# Reading the interface of a minibinder for a UPF0033 protein

The target is a UPF0033 domain-containing protein from Actinomycetes, possibly shown here as a single domain.

Target sequence: MGGRRAVTTVDARGLRCPAPVIRLARAAADAPPGTELTVLATDPAAVHDVPAWARMRGHEMVSATEQDGVHSLTVRTHA

The site on the target comprises loop residues R16, C17 and P18, a helical stretch with A19, V21, I22, A25, R26 and A29, and another with H48, D49, A52, W53, M56 and R57.

Starting 69-residue binder: DETEEKIIKKMRKEIKEVKGSGKSEQQARKTAKKFLKKQVKKNEEITADFYKTTYSTFLAILLRWFRQN

The two are predicted to dock like this:
Amino acid sequence: MGGRRAVTTVDARGLRCPAPVIRLARAAADAPPGTELTVLATDPAAVHDVPAWARMRGHEMVSATEQDGVHSLTVRTHA
Amino acid sequence: DETEEKIIKKMRKEIKEVKGSGKSEQQARKTAKKFLKKQVKKNEEITADFYKTTYSTFLAILLRWFRQN
């Protein structure tokens, strides 16, 4: 039983830039290629920082939604 | 880990300082590299993976800022 399967969402609510992107980046480094990861962030800077980071790393930006001040930013890891 | 959290906090401060500094993009890249080299010197326990992820994140944030201005 791989414990890494339980971590598909990266909680960064309440954290300020650059912490949400750092947490997402660290999870991405541990993930197999093609893994979808969602970071939960309340700092609005994450809305722009996550796509910029994904472009730099070659990851795919899958979705960006927002509800009640919480941004859900999903990327798919590159091989 | 507590050491990595300290580095992230310092990185936030550094990003704010660069944004307020009037530096060019080239100077900002140099600043990010120097900052991370300094952290590696101070903290022998920093893993290569942490260094690579924080460097790329730092650059992504700063380059986005410069392209907007």

All structures and binding effects described here are computed, not measured. Each mutant is compared with the template, the best design so far, and every change is in the binder. The first template is the starting design, which cannot be placed reliably on the target.

## Mutant 1

What does E4A do in helix 1?

Result: Predicted affinity decreases, so the template stays. The change removes a negative charge, but neither design has a dependable pose to explain the loss.

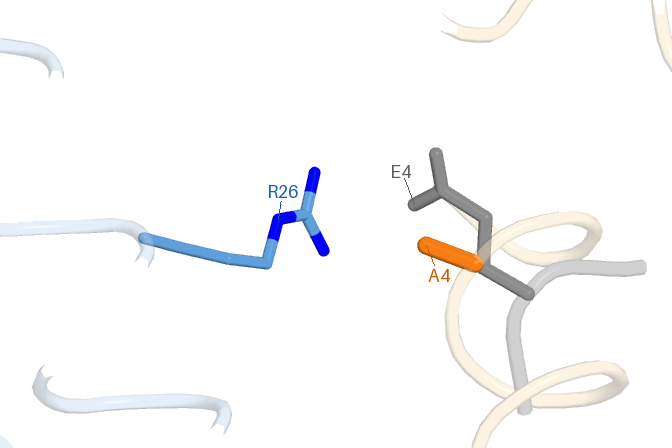
Binder change E4A near target R26, with the old side chain gray, the new one orange and target residues blue. Throughout, dashed lines are the polar contacts of just the one model drawn; the discussion ignores those that don't recur across predictions.

## Mutant 2

How does R12E, a charge reversal in helix 1, fare?

Result: Predicted binding is essentially unchanged, and R12 stays. With both placements uncertain, this says little about the position's role in a settled complex.

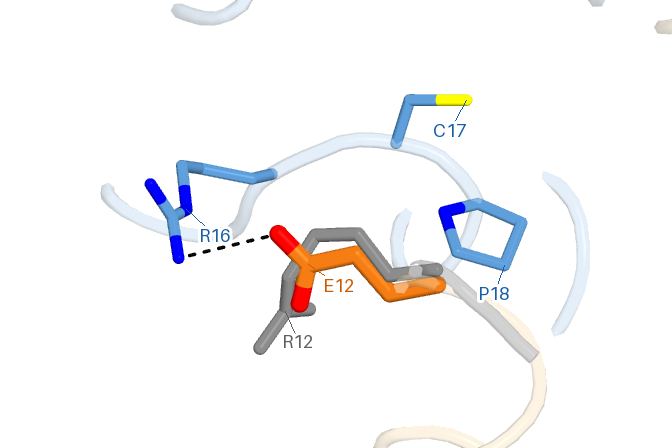
R12E beside target R16, C17 and P18.

## Mutant 3

What follows from T57V in helix 3?

Result: It is predicted to strengthen binding greatly and becomes the template. The binder now adopts a well-defined pose, with its V57 against target V21 and I22. Valine resembles threonine in shape but has a methyl in place of the hydroxyl, which probably suits this nonpolar surface.

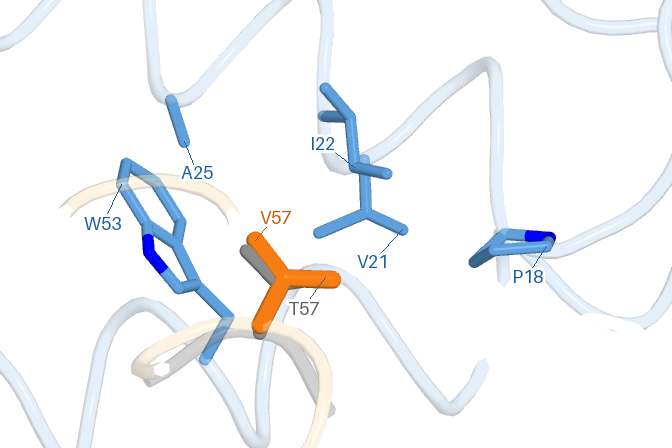
T57V among target P18, V21, I22, A25 and W53.

## Mutant 4

What happens with M11A+N43F, in helix 1 and a loop?

Result: Predicted affinity decreases sharply, and the pair is dropped. Binder M11 lay against target P18 and I22, while binder N43 had no consistent contact. The mutant loses its reliable pose. Lost methionine packing is a plausible cause, but the changes were not separated.

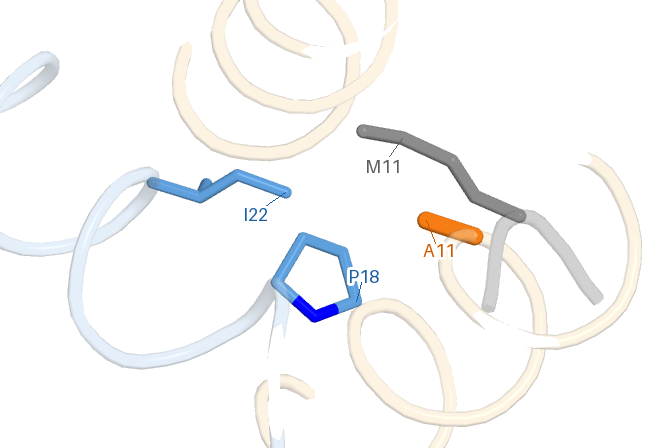
M11A near target P18 and I22, with the mutant laid onto the template's pose.

## Mutant 5

How does R64I in helix 3 affect binding?

Result: It is predicted to weaken binding and is not kept. Isoleucine preserves the arginine's packing against target H48 and A52, but cannot form its salt bridge with target D49. Binder A60 gains contact with target A52, apparently too little to replace the charge pair.

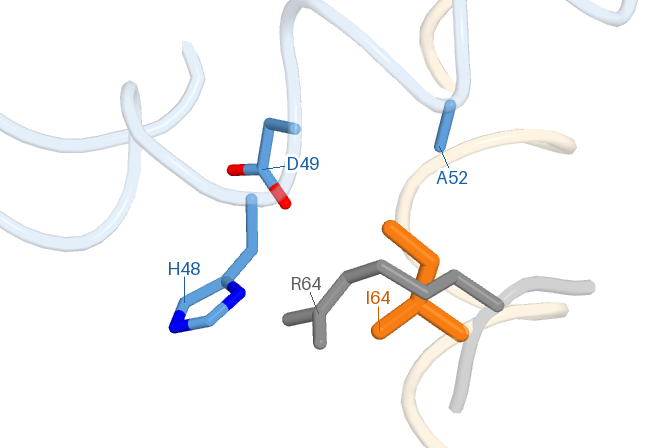
R64I beside target H48, D49 and A52.

## Mutant 6

What does E4D, a shorter acid in helix 1, do?

Result: The change is computed to be unfavorable, so E4 stays. Both acids form a salt bridge with target R26, and binder R12 even gains a hydrogen bond to the backbone of target R16. These contacts do not explain the decline.

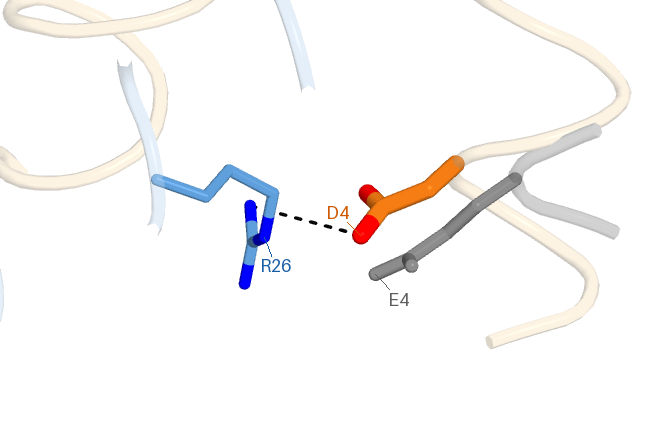
E4D next to target R26.

## Mutant 7

What does V57I do in helix 3?

Result: Predicted affinity decreases steeply, and the template keeps valine. Its fit against target V21 and I22 gives way to an uncertain placement of the binder. Isoleucine is only one carbon larger, suggesting very little spare room.

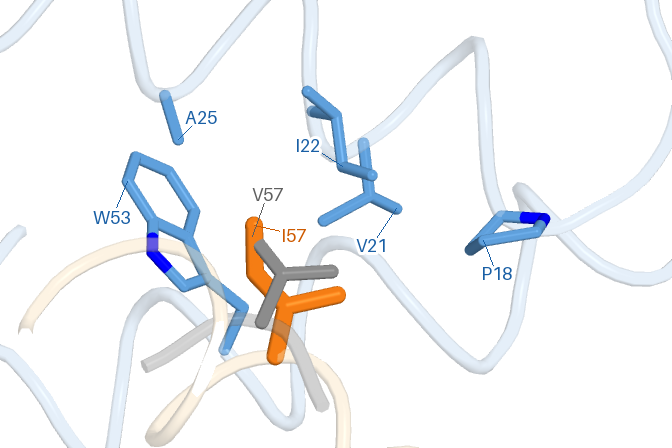
V57I among target P18, V21, I22, A25 and W53.

## Mutant 8

How does E5M in helix 1 fare?

Result: It is computed to be about neutral and is not adopted. Neither side chain makes lasting contact with the target, which may be why exchanging a charge for a nonpolar group matters little.

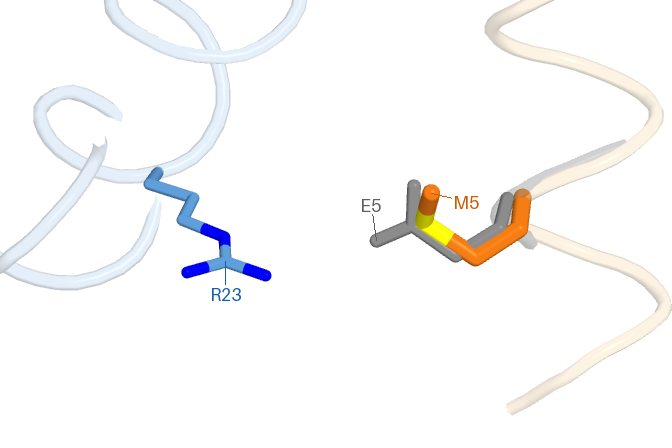
E5M shown with target R23.

## Mutant 9

What comes of L63I in helix 3?

Result: Predicted affinity holds roughly steady, leaving the template as it is. Leucine had no regular target contact, and isoleucine only grazes target M56. Binder R67 also loses its proximity to the like-charged target R55, without evident benefit.

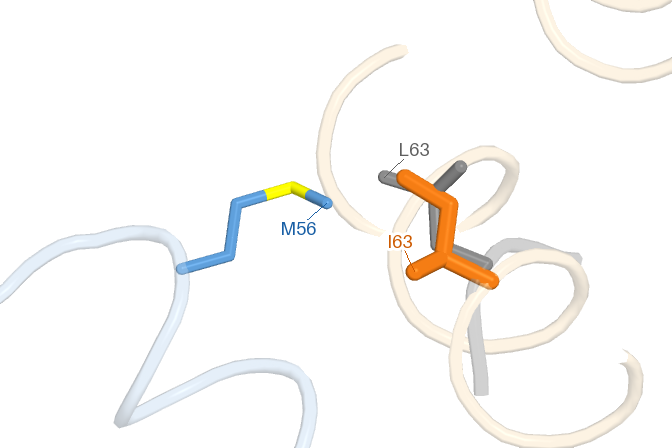
L63I near target M56.

## Mutant 10

What is the effect of I61G in helix 3?

Result: It is predicted to weaken binding severely and is discarded. Binder I61 rested on target P18 and D49, and with glycine the pose is no longer dependable. Glycine removes that packing surface and tends to destabilize helices, so either effect could contribute.

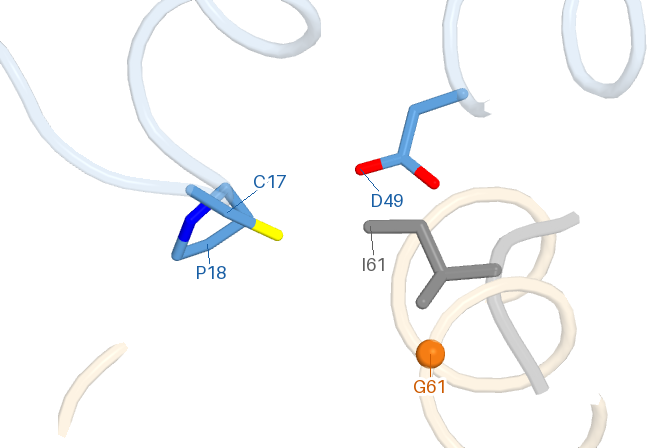
I61G beside target C17, P18 and D49.

## Mutant 11

What does S56A do in helix 3?

Result: Predicted binding stays about the same, and serine remains. Both small side chains merely brush target W53, M56 and R57, so the hydroxyl seems to add little. Binder R12 gains a hydrogen bond to the backbone of target R16, with no net advantage.

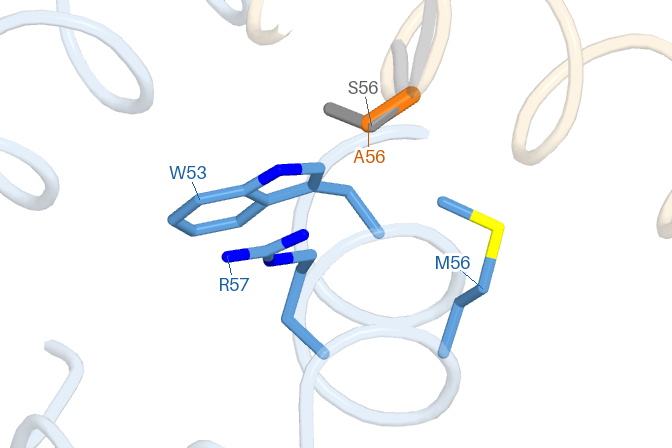
S56A near target W53, M56 and R57.

## Mutant 12

How does L59A+I61T, both in helix 3, fare?

Result: The pair is computed to be strongly unfavorable and is left behind. Binder L59 contacted target M56, and binder I61 contacted target P18 and D49. With both made smaller, the placement becomes uncertain. This agrees with I61G in suggesting a need for nonpolar bulk, though L59A may share the responsibility.

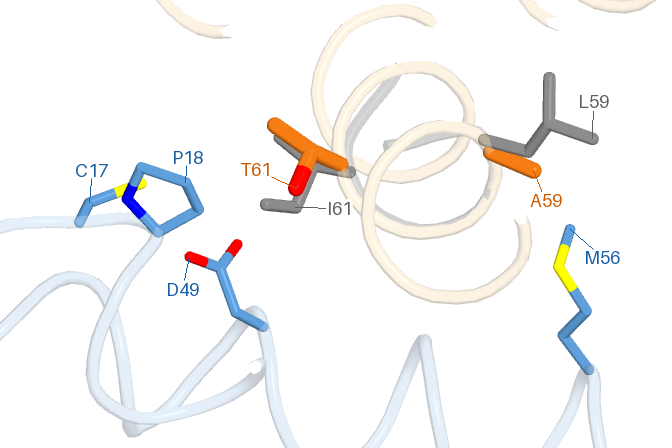
L59A+I61T with target C17, P18, D49 and M56.

## Mutant 13

What follows from T53I in helix 3?

Result: Predicted affinity increases, and this mutant becomes the template. Both threonine and isoleucine lie against target A25 and R26. The larger, nonpolar isoleucine probably makes a better match for the alanine and the hydrocarbon part of the arginine.

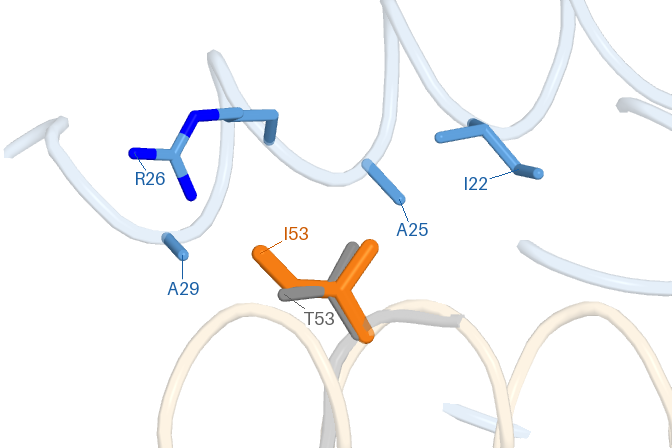
T53I beside target I22, A25, R26 and A29.

## Mutant 14

What happens with A32V+S56D, in helices 2 and 3?

Result: The pair is predicted to strengthen binding, and both changes enter the template. Binder position 32 has no persistent target contact before or after. Where serine made only glancing contact, binder D56 sits against target M56 and R57 and forms a salt bridge with that arginine. This is the likelier source of the gain, although neither change was tested alone.

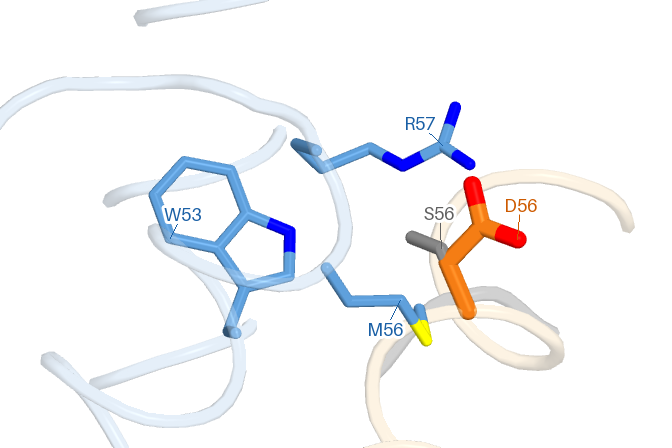
S56D near target W53, M56 and R57.

## Mutant 15

How does V57M in helix 3 affect binding?

Result: Predicted affinity decreases greatly, so valine stays. Valine nestled against target V21 and I22, whereas the longer, flexible methionine leaves the binder without a reliable pose. Together with threonine and isoleucine, this suggests a spot that needs a side chain both nonpolar and compact.

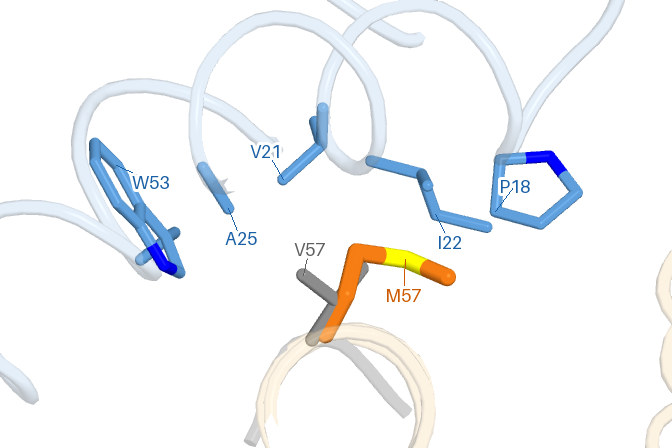
V57M among target P18, V21, I22, A25 and W53.

## Mutant 16

What does R12K, which retains the charge, do in helix 1?

Result: It is computed to be highly unfavorable and is not carried forward. Binder R12 lay along target R16, C17 and P18, despite sharing a charge with R16. Lysine keeps the P18 contact and hydrogen-bonds to the backbone of target C17, while binder F58 gains contact with P18.

However, binder I8 loses target A19, and binder M11 loses target P18 and I22. Arginine may help seat helix 1 once the binder has a defined pose, which it lacked when R12E was tried.

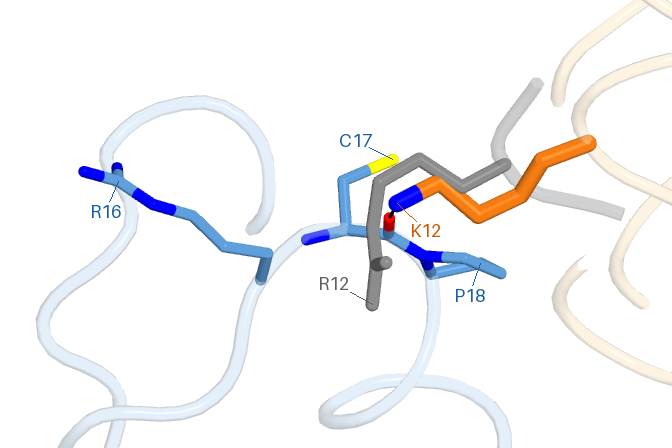
R12K beside target R16, C17 and P18.

## Mutant 17

What comes of D1S+R67A, at the N-terminus and in helix 3?

Result: Predicted affinity increases, and the template takes both changes. Binder position 1 makes no consistent target contact in either form. Binder R67 sat near target R55, and alanine removes that meeting of positive charges. Reduced repulsion could explain the gain, but D1S may contribute, and L63I relieved the same pairing without benefit.

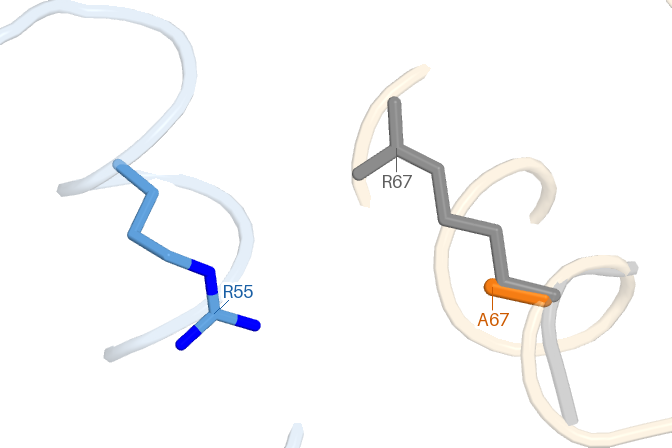
R67A near target R55.

## Mutant 18

What is the effect of T54V in helix 3?

Result: The change is computed to be favorable and joins the template. Both side chains only skim target I22, but neighboring binder I53 now rests against it. Replacing the hydroxyl with a methyl may let this nonpolar patch close more snugly.

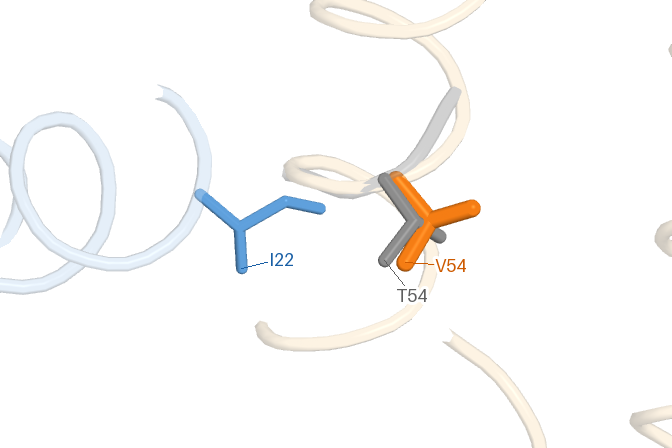
T54V next to target I22.

## What this target wants from a binder

The best design is mutant 18, which carries D1S+A32V+T53I+T54V+S56D+T57V+R67A. It has a well-defined modelled interface, and its predicted binding is far stronger than that of the starting design.

Final sequence: SETEEKIIKKMRKEIKEVKGSGKSEQQARKTVKKFLKKQVKKNEEITADFYKIVYDVFLAILLRWFAQN

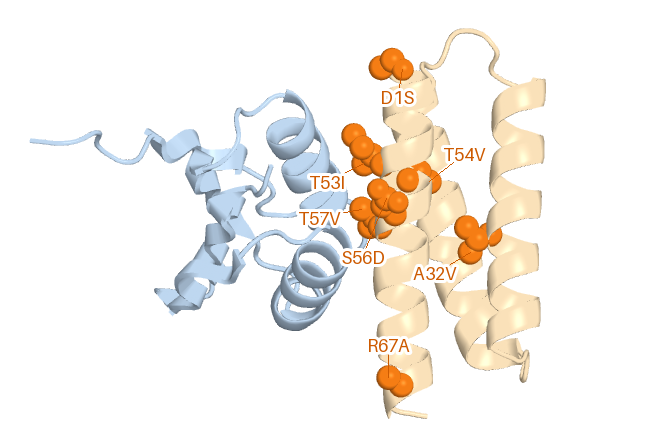
The final complex, with the target pale blue, the binder pale orange and side chains that differ from the start as orange spheres.

The predictions favor a closely fitted nonpolar center, supplied mainly by helix 3. Binder position 57 is the clearest case: valine fits against target V21, I22 and W53, while threonine, isoleucine and methionine all fare much worse. Nearby, the predictions favor binder I53 against target I22, A25 and R26, binder V54 alongside it, and binder I61 against target P18 and D49. Binder F50 meets target R26, and binder A60 meets target A52, W53 and M56, though neither position was varied.

In helix 1, binder I8, M11 and I15 together cover target P18, A19 and I22. The predictions prefer arginine to lysine at binder position 12, against the target's loop.

Around this center, they favor opposite charges: binder E4 with target R26, binder R64 with target D49 and, probably, binder D56 with target R57. Removing the positive charge at binder position 67 may also help.

The predictions argue against enlarging binder V57, stripping bulk from binder I61 or giving up the salt bridge of binder R64. They also caution against assuming that similar residues are interchangeable, since E4D, R12K and V57I all lower predicted affinity.